Scientist: The target is methylglyoxal synthase from Rhizobium etli.

Target sequence: MAGSKCLALIAHDQKKDDMAAFARANQELLSRWKIVATGTTGGRVLDAAPDLDVTRLKSGPLGGDQQIGALISTGEVDALIFFVDPLTPMPHDVDVKALMRLAIVYDIPMALNHATAIKLLPTLEA

Starting minibinder sequence: HYPPASYRQLMIDQADAFFNVFKERFPGDVSDEIVRQFRRHREGIARSGTEEEFDRAMDAFMDWYFRLVARFQ

In silico complex, binder last:
């Protein structure tokens, strides 16, 4: 049963397969969360783990990252997992700096890669 | 909202992972100065004493890291 807390899931294009694999491998933990995700990432997550409680926002090009940012700024996101491509100096999909800065400012825990996410997720209370 | 020690360690490990990706991609460009800059940022995260100091250290690292990557793309 999903708790009251909200987890945001986002991935750059080259990390969407990793995000889908992460969701499949961690379905039990993720099932405790209400999840918001950008449209394409959310679709990949639901394909990999169809029983998760995912609300799909717009895709990144259609403003999904701004929708996540708005939810962060209103206190509606309690944790962020954003699989960032660490070699993209100017991300073409999502303004990664803007979302990271919001997570920092609003003091929500974040993981920016798979290795961090698998360690962070079990420590969070949904 | 002082981050728990386990979260601080996760952020240090994450910073190490990001820098390792840079070093693997641009091994001939890893100067002593770049290593010193990384270690300074890493220490800033590890030694921050308040939530605000931790947040500033994280922001500073991410800004530094992506500017670094941009120099070599």
């Amino acid at each position: 049963m999903a708790g009251s807390k909200c987890l945001a899931l986002i991935a750059h294009d080259q990390k969407k397969d990793d995000m889908a694999a992460f969701a499949r491998a961690n379905q039990e933990l993720l099932s405790r969360w209400k999840i918001v995700a950008t449209g394409t990432t959310g679709g990949r997550v639901l394909d990999a783990a169809p029983d998760l409680d995912v609300t799909r926002l717009k895709s990144g090009p259609l403003g999904g990252d701004q929708q996540i940012g708005a939810l962060i700024s209103t206190g509606e996101v309690d944790a962020l997992i954003f699989f960032v491509d660490p070699l993209t100096p100017m991300p073409h999909d999502v303004d990664v700096k803007a979302l990271m800065r919001l997570a920092i400012v609003y003091d929500i825990p974040m993981a920016l890669n798979h290795a961090t996410a698998i360690k962070l997720l079990p420590t969070l209370e949904a | 909202h002082y981050p728990p020690a386990s979260y601080r360690q996760l952020m240090i490990d994450q910073a190490d992972a990001f820098f390792n990706v840079f070093k693997e991609r641009f091994p001939g460009d890893v100067s002593d100065e770049i290593v010193r800059q990384f270690r300074r940022h890493r220490e800033g995260i590890a030694r921050s004493g308040t939530e605000e100091e931790f947040d500033r250290a994280m922001d500073a690292f991410m800004d530094w890291y992506f500017r670094l990557v941009a120099r070599f793309q």

All structures and effects here are computed predictions, and none has been confirmed by experiment.

What does E52R do in the binder's third helix?

Colleague: Predicted affinity is about the same, so the start remains the best design so far. Neither glutamate nor arginine makes steady contact with the target in this pose, which may be why reversing the charge matters little.

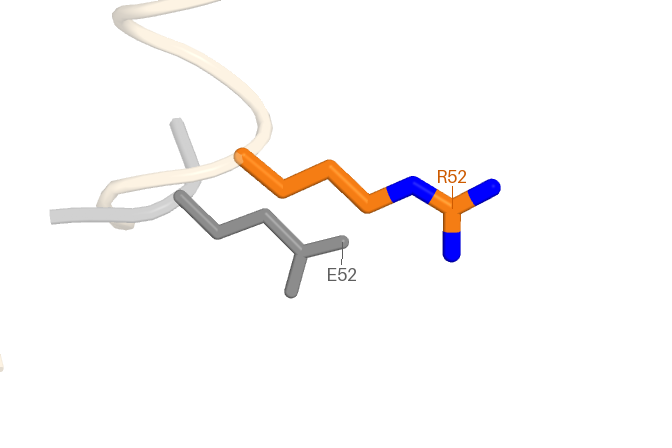
E52R is shown with the old side chain gray and the new one orange; target residues, blue in close-ups, are too distant to appear here. The close-ups each come from a single predicted structure, whose polar contacts are dashed; only those that persist from model to model count as bonds in the text.

Scientist: What about Y65F, farther along that helix?

Colleague: The predicted effect is neutral. Removing the hydroxyl costs a hydrogen bond to the backbone of target Pro86, but the ring still rests against that proline, suggesting that the packing matters more.

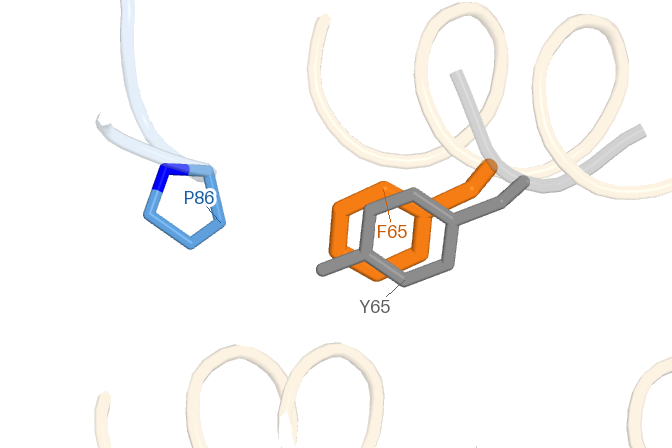
Y65F is shown beside target Pro86.

Scientist: How does Q14S+F18L+D59I+Q73V fare?

Colleague: It is expected to reduce affinity greatly. In the start, binder Gln14 hydrogen-bonds to target Leu112 and Thr116, and binder Phe18 sits among target Val84, Pro86, Leu112 and Asn113. Binder Asp59 and Gln73 make polar links to target Arg101 and Leu87, respectively. The variant cannot be placed reliably, so its contacts are uncertain, and no single edit can be blamed.

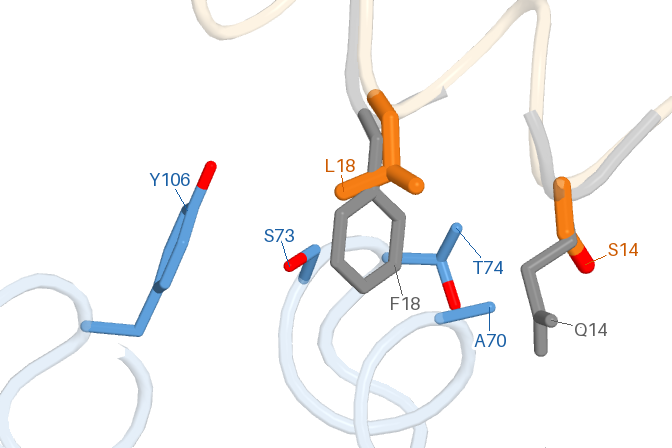
F18L+Q14S is shown with the old binder overlaid on the new pose, near target Ala70, Ser73, Thr74 and Tyr106.

Scientist: And Q14S alone, in the first helix?

Colleague: Little change in affinity is expected. Serine loses the hydrogen bonds to the target's Leu112 backbone and Thr116 but still touches Leu112, while binder Met11 gains contact with target Met110 and Leu112. Those bonds seem dispensable when a small polar residue takes over.

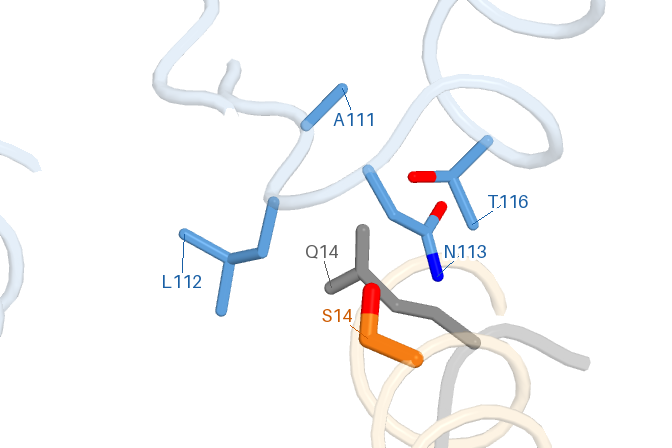
Q14S is shown with target Ala111, Leu112, Asn113 and Thr116.

Scientist: What happens with M11F, one turn away?

Colleague: This variant is predicted to bind about as well as the start. Methionine only grazes the target, whereas phenylalanine reaches its hydrophobic Met100 and Leu112. However, binder Leu10 loses target Lys119 and Leu120, so gains and losses may cancel.

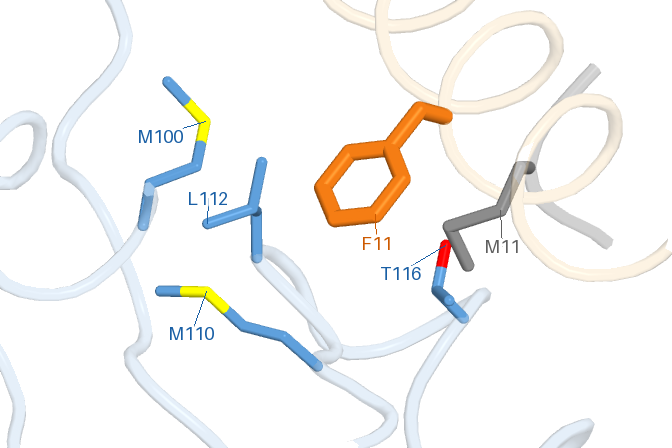
M11F is shown among target Met100, Met110, Leu112 and Thr116.

Scientist: And M62L in the third helix?

Colleague: The predicted effect is negative. Both side chains lie against target Met100 and Leu112, so the contacts do not explain the drop. Flexible methionine may fit there better than branched leucine.

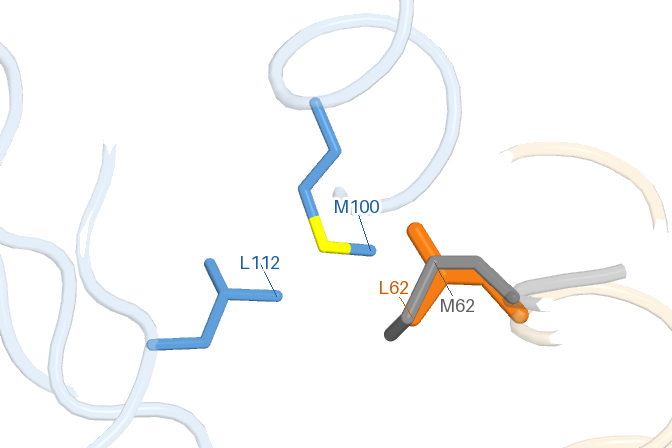
M62L is shown with target Met100 and Leu112.

Scientist: What comes of Q14W+A17T+D55I+V69I?

Colleague: Together they are expected to reduce affinity. Tryptophan touches target Leu112 and Asn113 without glutamine's hydrogen bonds, and threonine, like alanine, only brushes Asn113. Binder Ile55 and Ile69 add packing against target Arg101 and Pro89, respectively, but binder Tyr7 loses its bond to the backbone of target Met110. The edits' separate effects are unresolved.

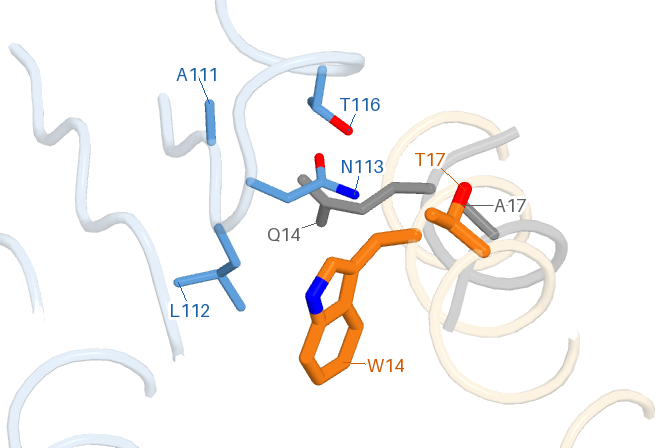
Q14W+A17T is shown near target Ala111, Leu112, Asn113 and Thr116.

Scientist: What does H1S do at the binder's tip?

Colleague: It leaves predicted affinity essentially unchanged. Serine gives up histidine's contact with target Asp107, but binder Tyr2 gains a hydrogen bond to that aspartate, perhaps compensating.

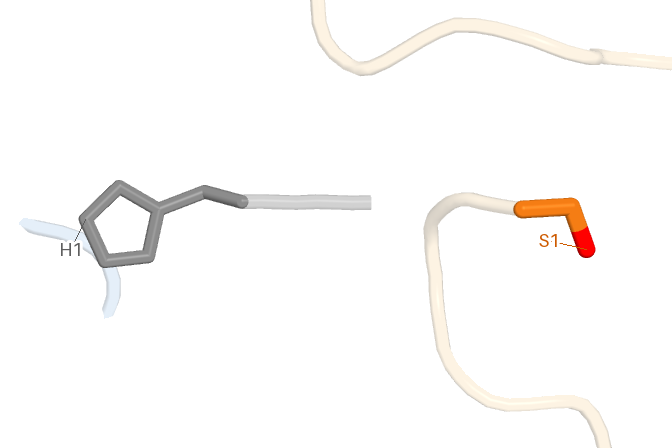
H1S is shown with the old binder overlaid on the new pose and no target residue near enough to draw.

Scientist: How about A17E+E51L+D55N+M58F?

Colleague: The predicted effect is strongly negative. Binder Glu17 and Leu51 hardly reach the target, and Asn55 stays against target Ile104. Phenylalanine engages target Met100, Met110 and Leu112, where methionine made little contact. Meanwhile, binder Met62 loses target Leu112 and binder Phe18 loses target Pro86. Crowding is possible, though no edit is isolated.

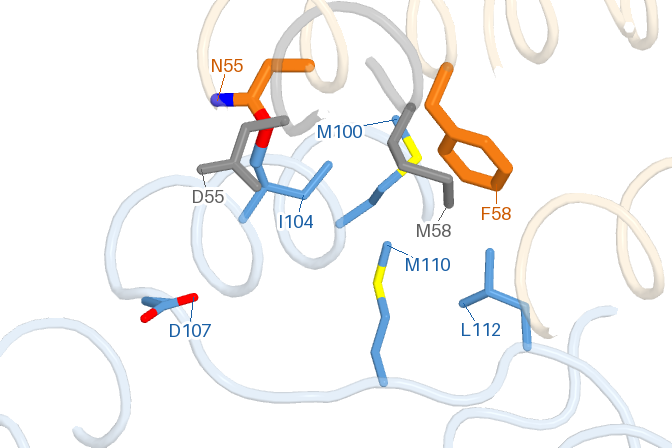
M58F+D55N is shown with target Met100, Ile104, Asp107, Met110 and Leu112.

Scientist: What is the effect of Q14L?

Colleague: It is expected to reduce affinity sharply. Leucine still touches target Leu112, but both hydrogen bonds vanish, the pose shifts, and binder Tyr7 loses its packing against target Pro109 and its bond to Met110. Since serine is tolerated without glutamine's bonds, the likely trouble is a bulky nonpolar group beside the target's polar atoms.

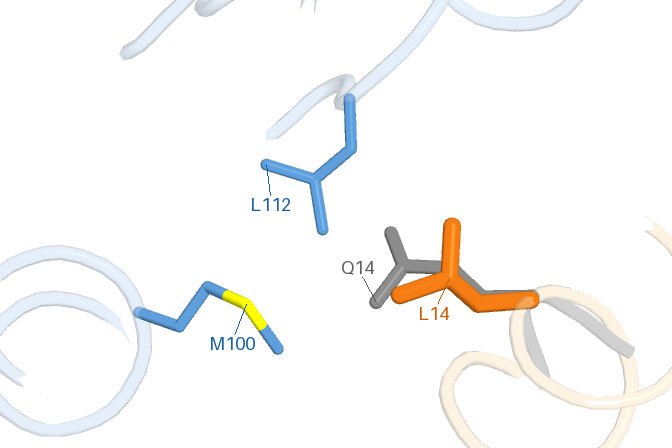
Q14L is shown near target Met100 and Leu112, with the old binder overlaid on the new pose.

Scientist: And E51I, in the third helix?

Colleague: The predicted effect is positive, making this the best design so far. Glutamate sits near the similarly charged target Asp107, while isoleucine leans on target Ile104. Trading repulsion for hydrophobic contact plausibly helps. Nearby, binder Phe54 also reaches Ile104, and binder Asp59 loses its salt bridge to target Arg101.

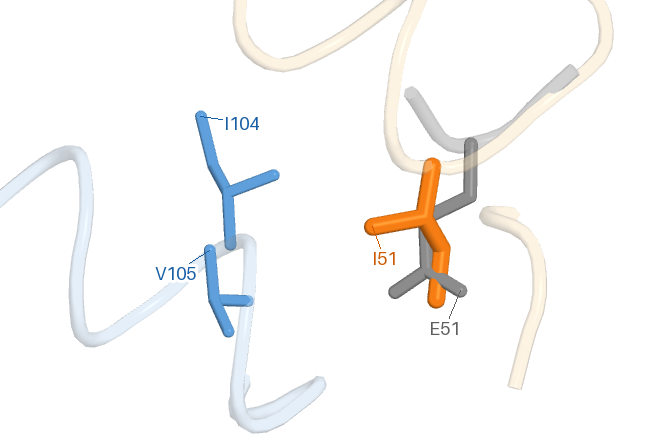
E51I is shown beside target Ile104 and Val105, with the old binder overlaid on the new pose.

Scientist: With E51I carried forward, what does V21Y do in the first helix?

Colleague: It has a large negative predicted effect. Valine nestles against Pro86 and Leu87 in a target loop, and tyrosine keeps only Pro86. Binder Tyr7 and Leu10 also lose contacts, suggesting that the big ring disturbs how the whole helix sits.

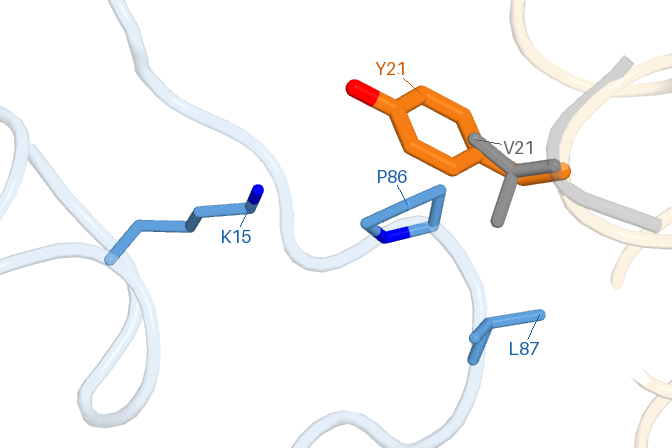
V21Y is shown with target Lys15, Pro86 and Leu87.

Scientist: What about H1S+Y2V+A17D+D55N?

Colleague: Predicted affinity stays about level, and these edits are not kept. The binder's first two positions contribute little contact either way. Binder Asp17 gains a hydrogen bond to target Asn113, while position 55 trades a salt bridge with target Arg101 for contact with Ile104, possibly an even exchange.

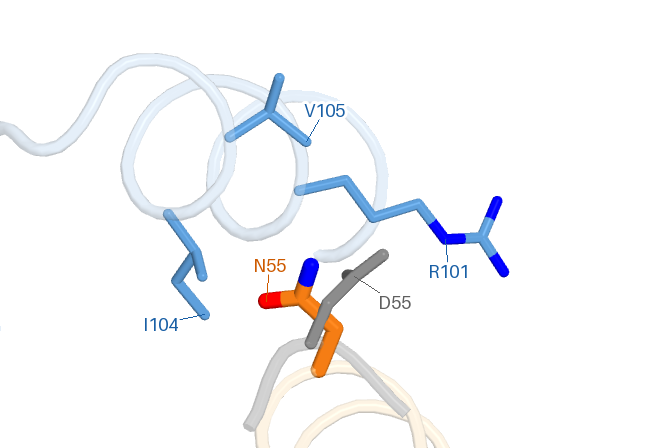
D55N is shown with target Arg101, Ile104 and Val105.

Scientist: How does D59Y fare in the third helix?

Colleague: It is expected to enhance affinity, and joins E51I in the best design so far. Aspartate forms a salt bridge with target Lys97 in the E51I design, whereas tyrosine lies against Lys97 and Arg101. These charged residues have long hydrocarbon stems, which may suit a broad ring.

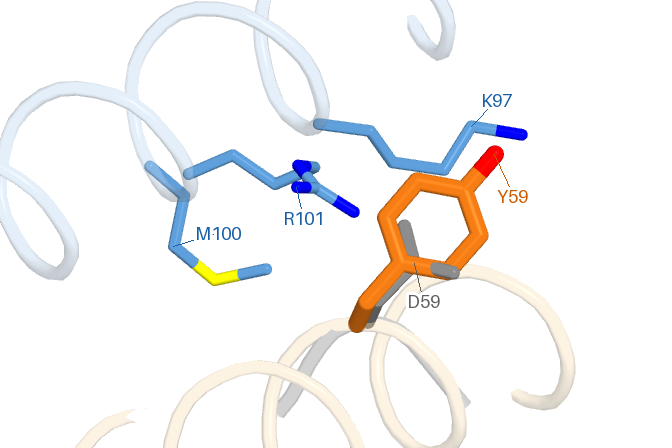
D59Y is shown with target Lys97, Met100 and Arg101.

Scientist: And L10T, in the first helix?

Colleague: Here the predicted effect is negative. Leucine spans Thr116, Lys119 and Leu120 on a target helix, but threonine merely skims Thr116. It seems too short and polar to cover that patch, and binder Tyr7 loses contacts too.

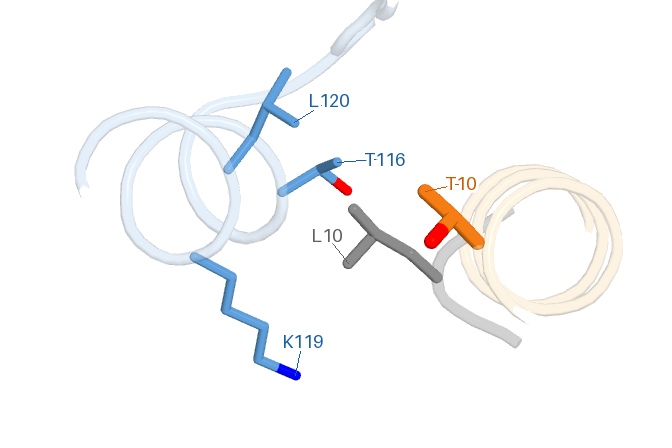
L10T is shown with target Thr116, Lys119 and Leu120.

Scientist: What happens with S6T+A17D+E52R+D55N?

Colleague: The combination is expected to enhance affinity and becomes the best design so far. Binder Arg52, unlike the glutamate, hydrogen-bonds to the backbone of target Ile104 and Val105, and its own backbone bonds to target Asp107. Binder Asn55 exchanges the salt bridge with target Arg101 for bonds to the backbone of target Ala103 and Ile108. Binder Asp17 bonds to target Asn113, and binder Thr6 just reaches target Thr123.

E52R, A17D and D55N all appear in earlier neutral variants, so the gain may depend on their combination, on S6T, or on the edits already kept.

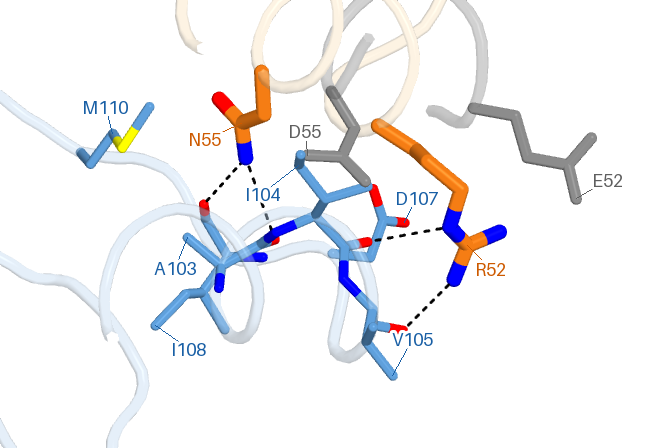
D55N+E52R is shown with the old binder overlaid on the new pose, near target Ala103, Ile104, Val105, Asp107, Ile108 and Met110.

Scientist: What does F66M do in the third helix?

Colleague: No clear change in affinity is predicted, so phenylalanine stays. Its ring touches target Val84, Asp93 and Val96, while methionine meets Pro89, Asp93 and Lys97. The site appears to accept either hydrophobic shape.

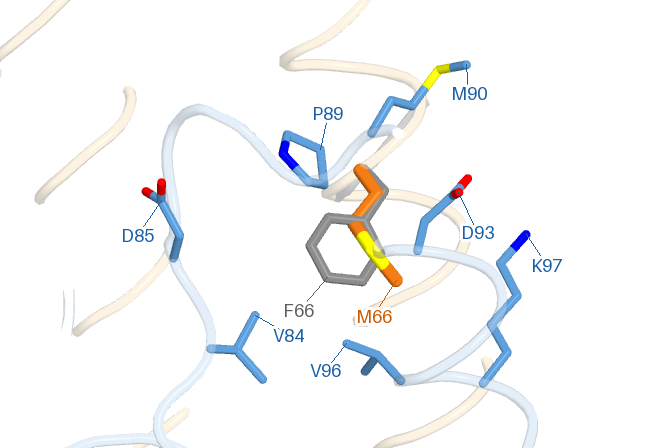
F66M is shown with target residues including Val84, Pro89, Asp93, Val96 and Lys97.

Scientist: Which design ranks highest overall?

Colleague: The one carrying S6T+A17D+E51I+E52R+D55N+D59Y. It is predicted to bind far better than the start, and its interface is modelled with confidence.

Final sequence: HYPPATYRQLMIDQADDFFNVFKERFPGDVSDEIVRQFRRHREGIARSGTIREFNRAMYAFMDWYFRLVARFQ

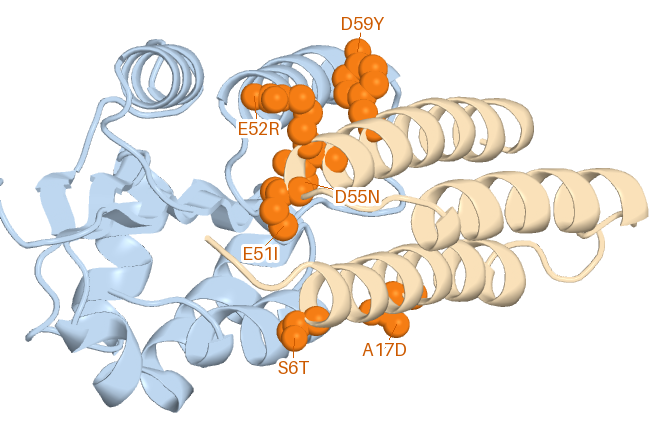
The final complex is shown with the target pale blue, the binder pale orange, and side chains that differ from the start as orange spheres.

Scientist: What does this target want from a binder?

Colleague: The predictions favor closely fitted hydrophobic contacts along two binder helices. On the first, Tyr7 and a leucine-sized residue at 10 cover the patch around target Leu120, while binder Phe18 and a compact Val21 meet the target's Pro86 loop. Binder position 14 accepts polar glutamine or serine.

On the third helix, they favor nonpolar isoleucine at 51, aromatic tyrosine at 59 and flexible methionine at 62, with either tyrosine or phenylalanine at 65 and a sizeable hydrophobic residue at 66. Binder Arg52 and Asn55 supply hydrogen bonds to the backbone around target Ile104, though they are favored only as a group with binder Thr6 and Asp17.

The predictions disfavor an acid at binder position 51 beside target Asp107, a short polar residue at 10, leucine at 14 or 62, and a bulky ring at 21.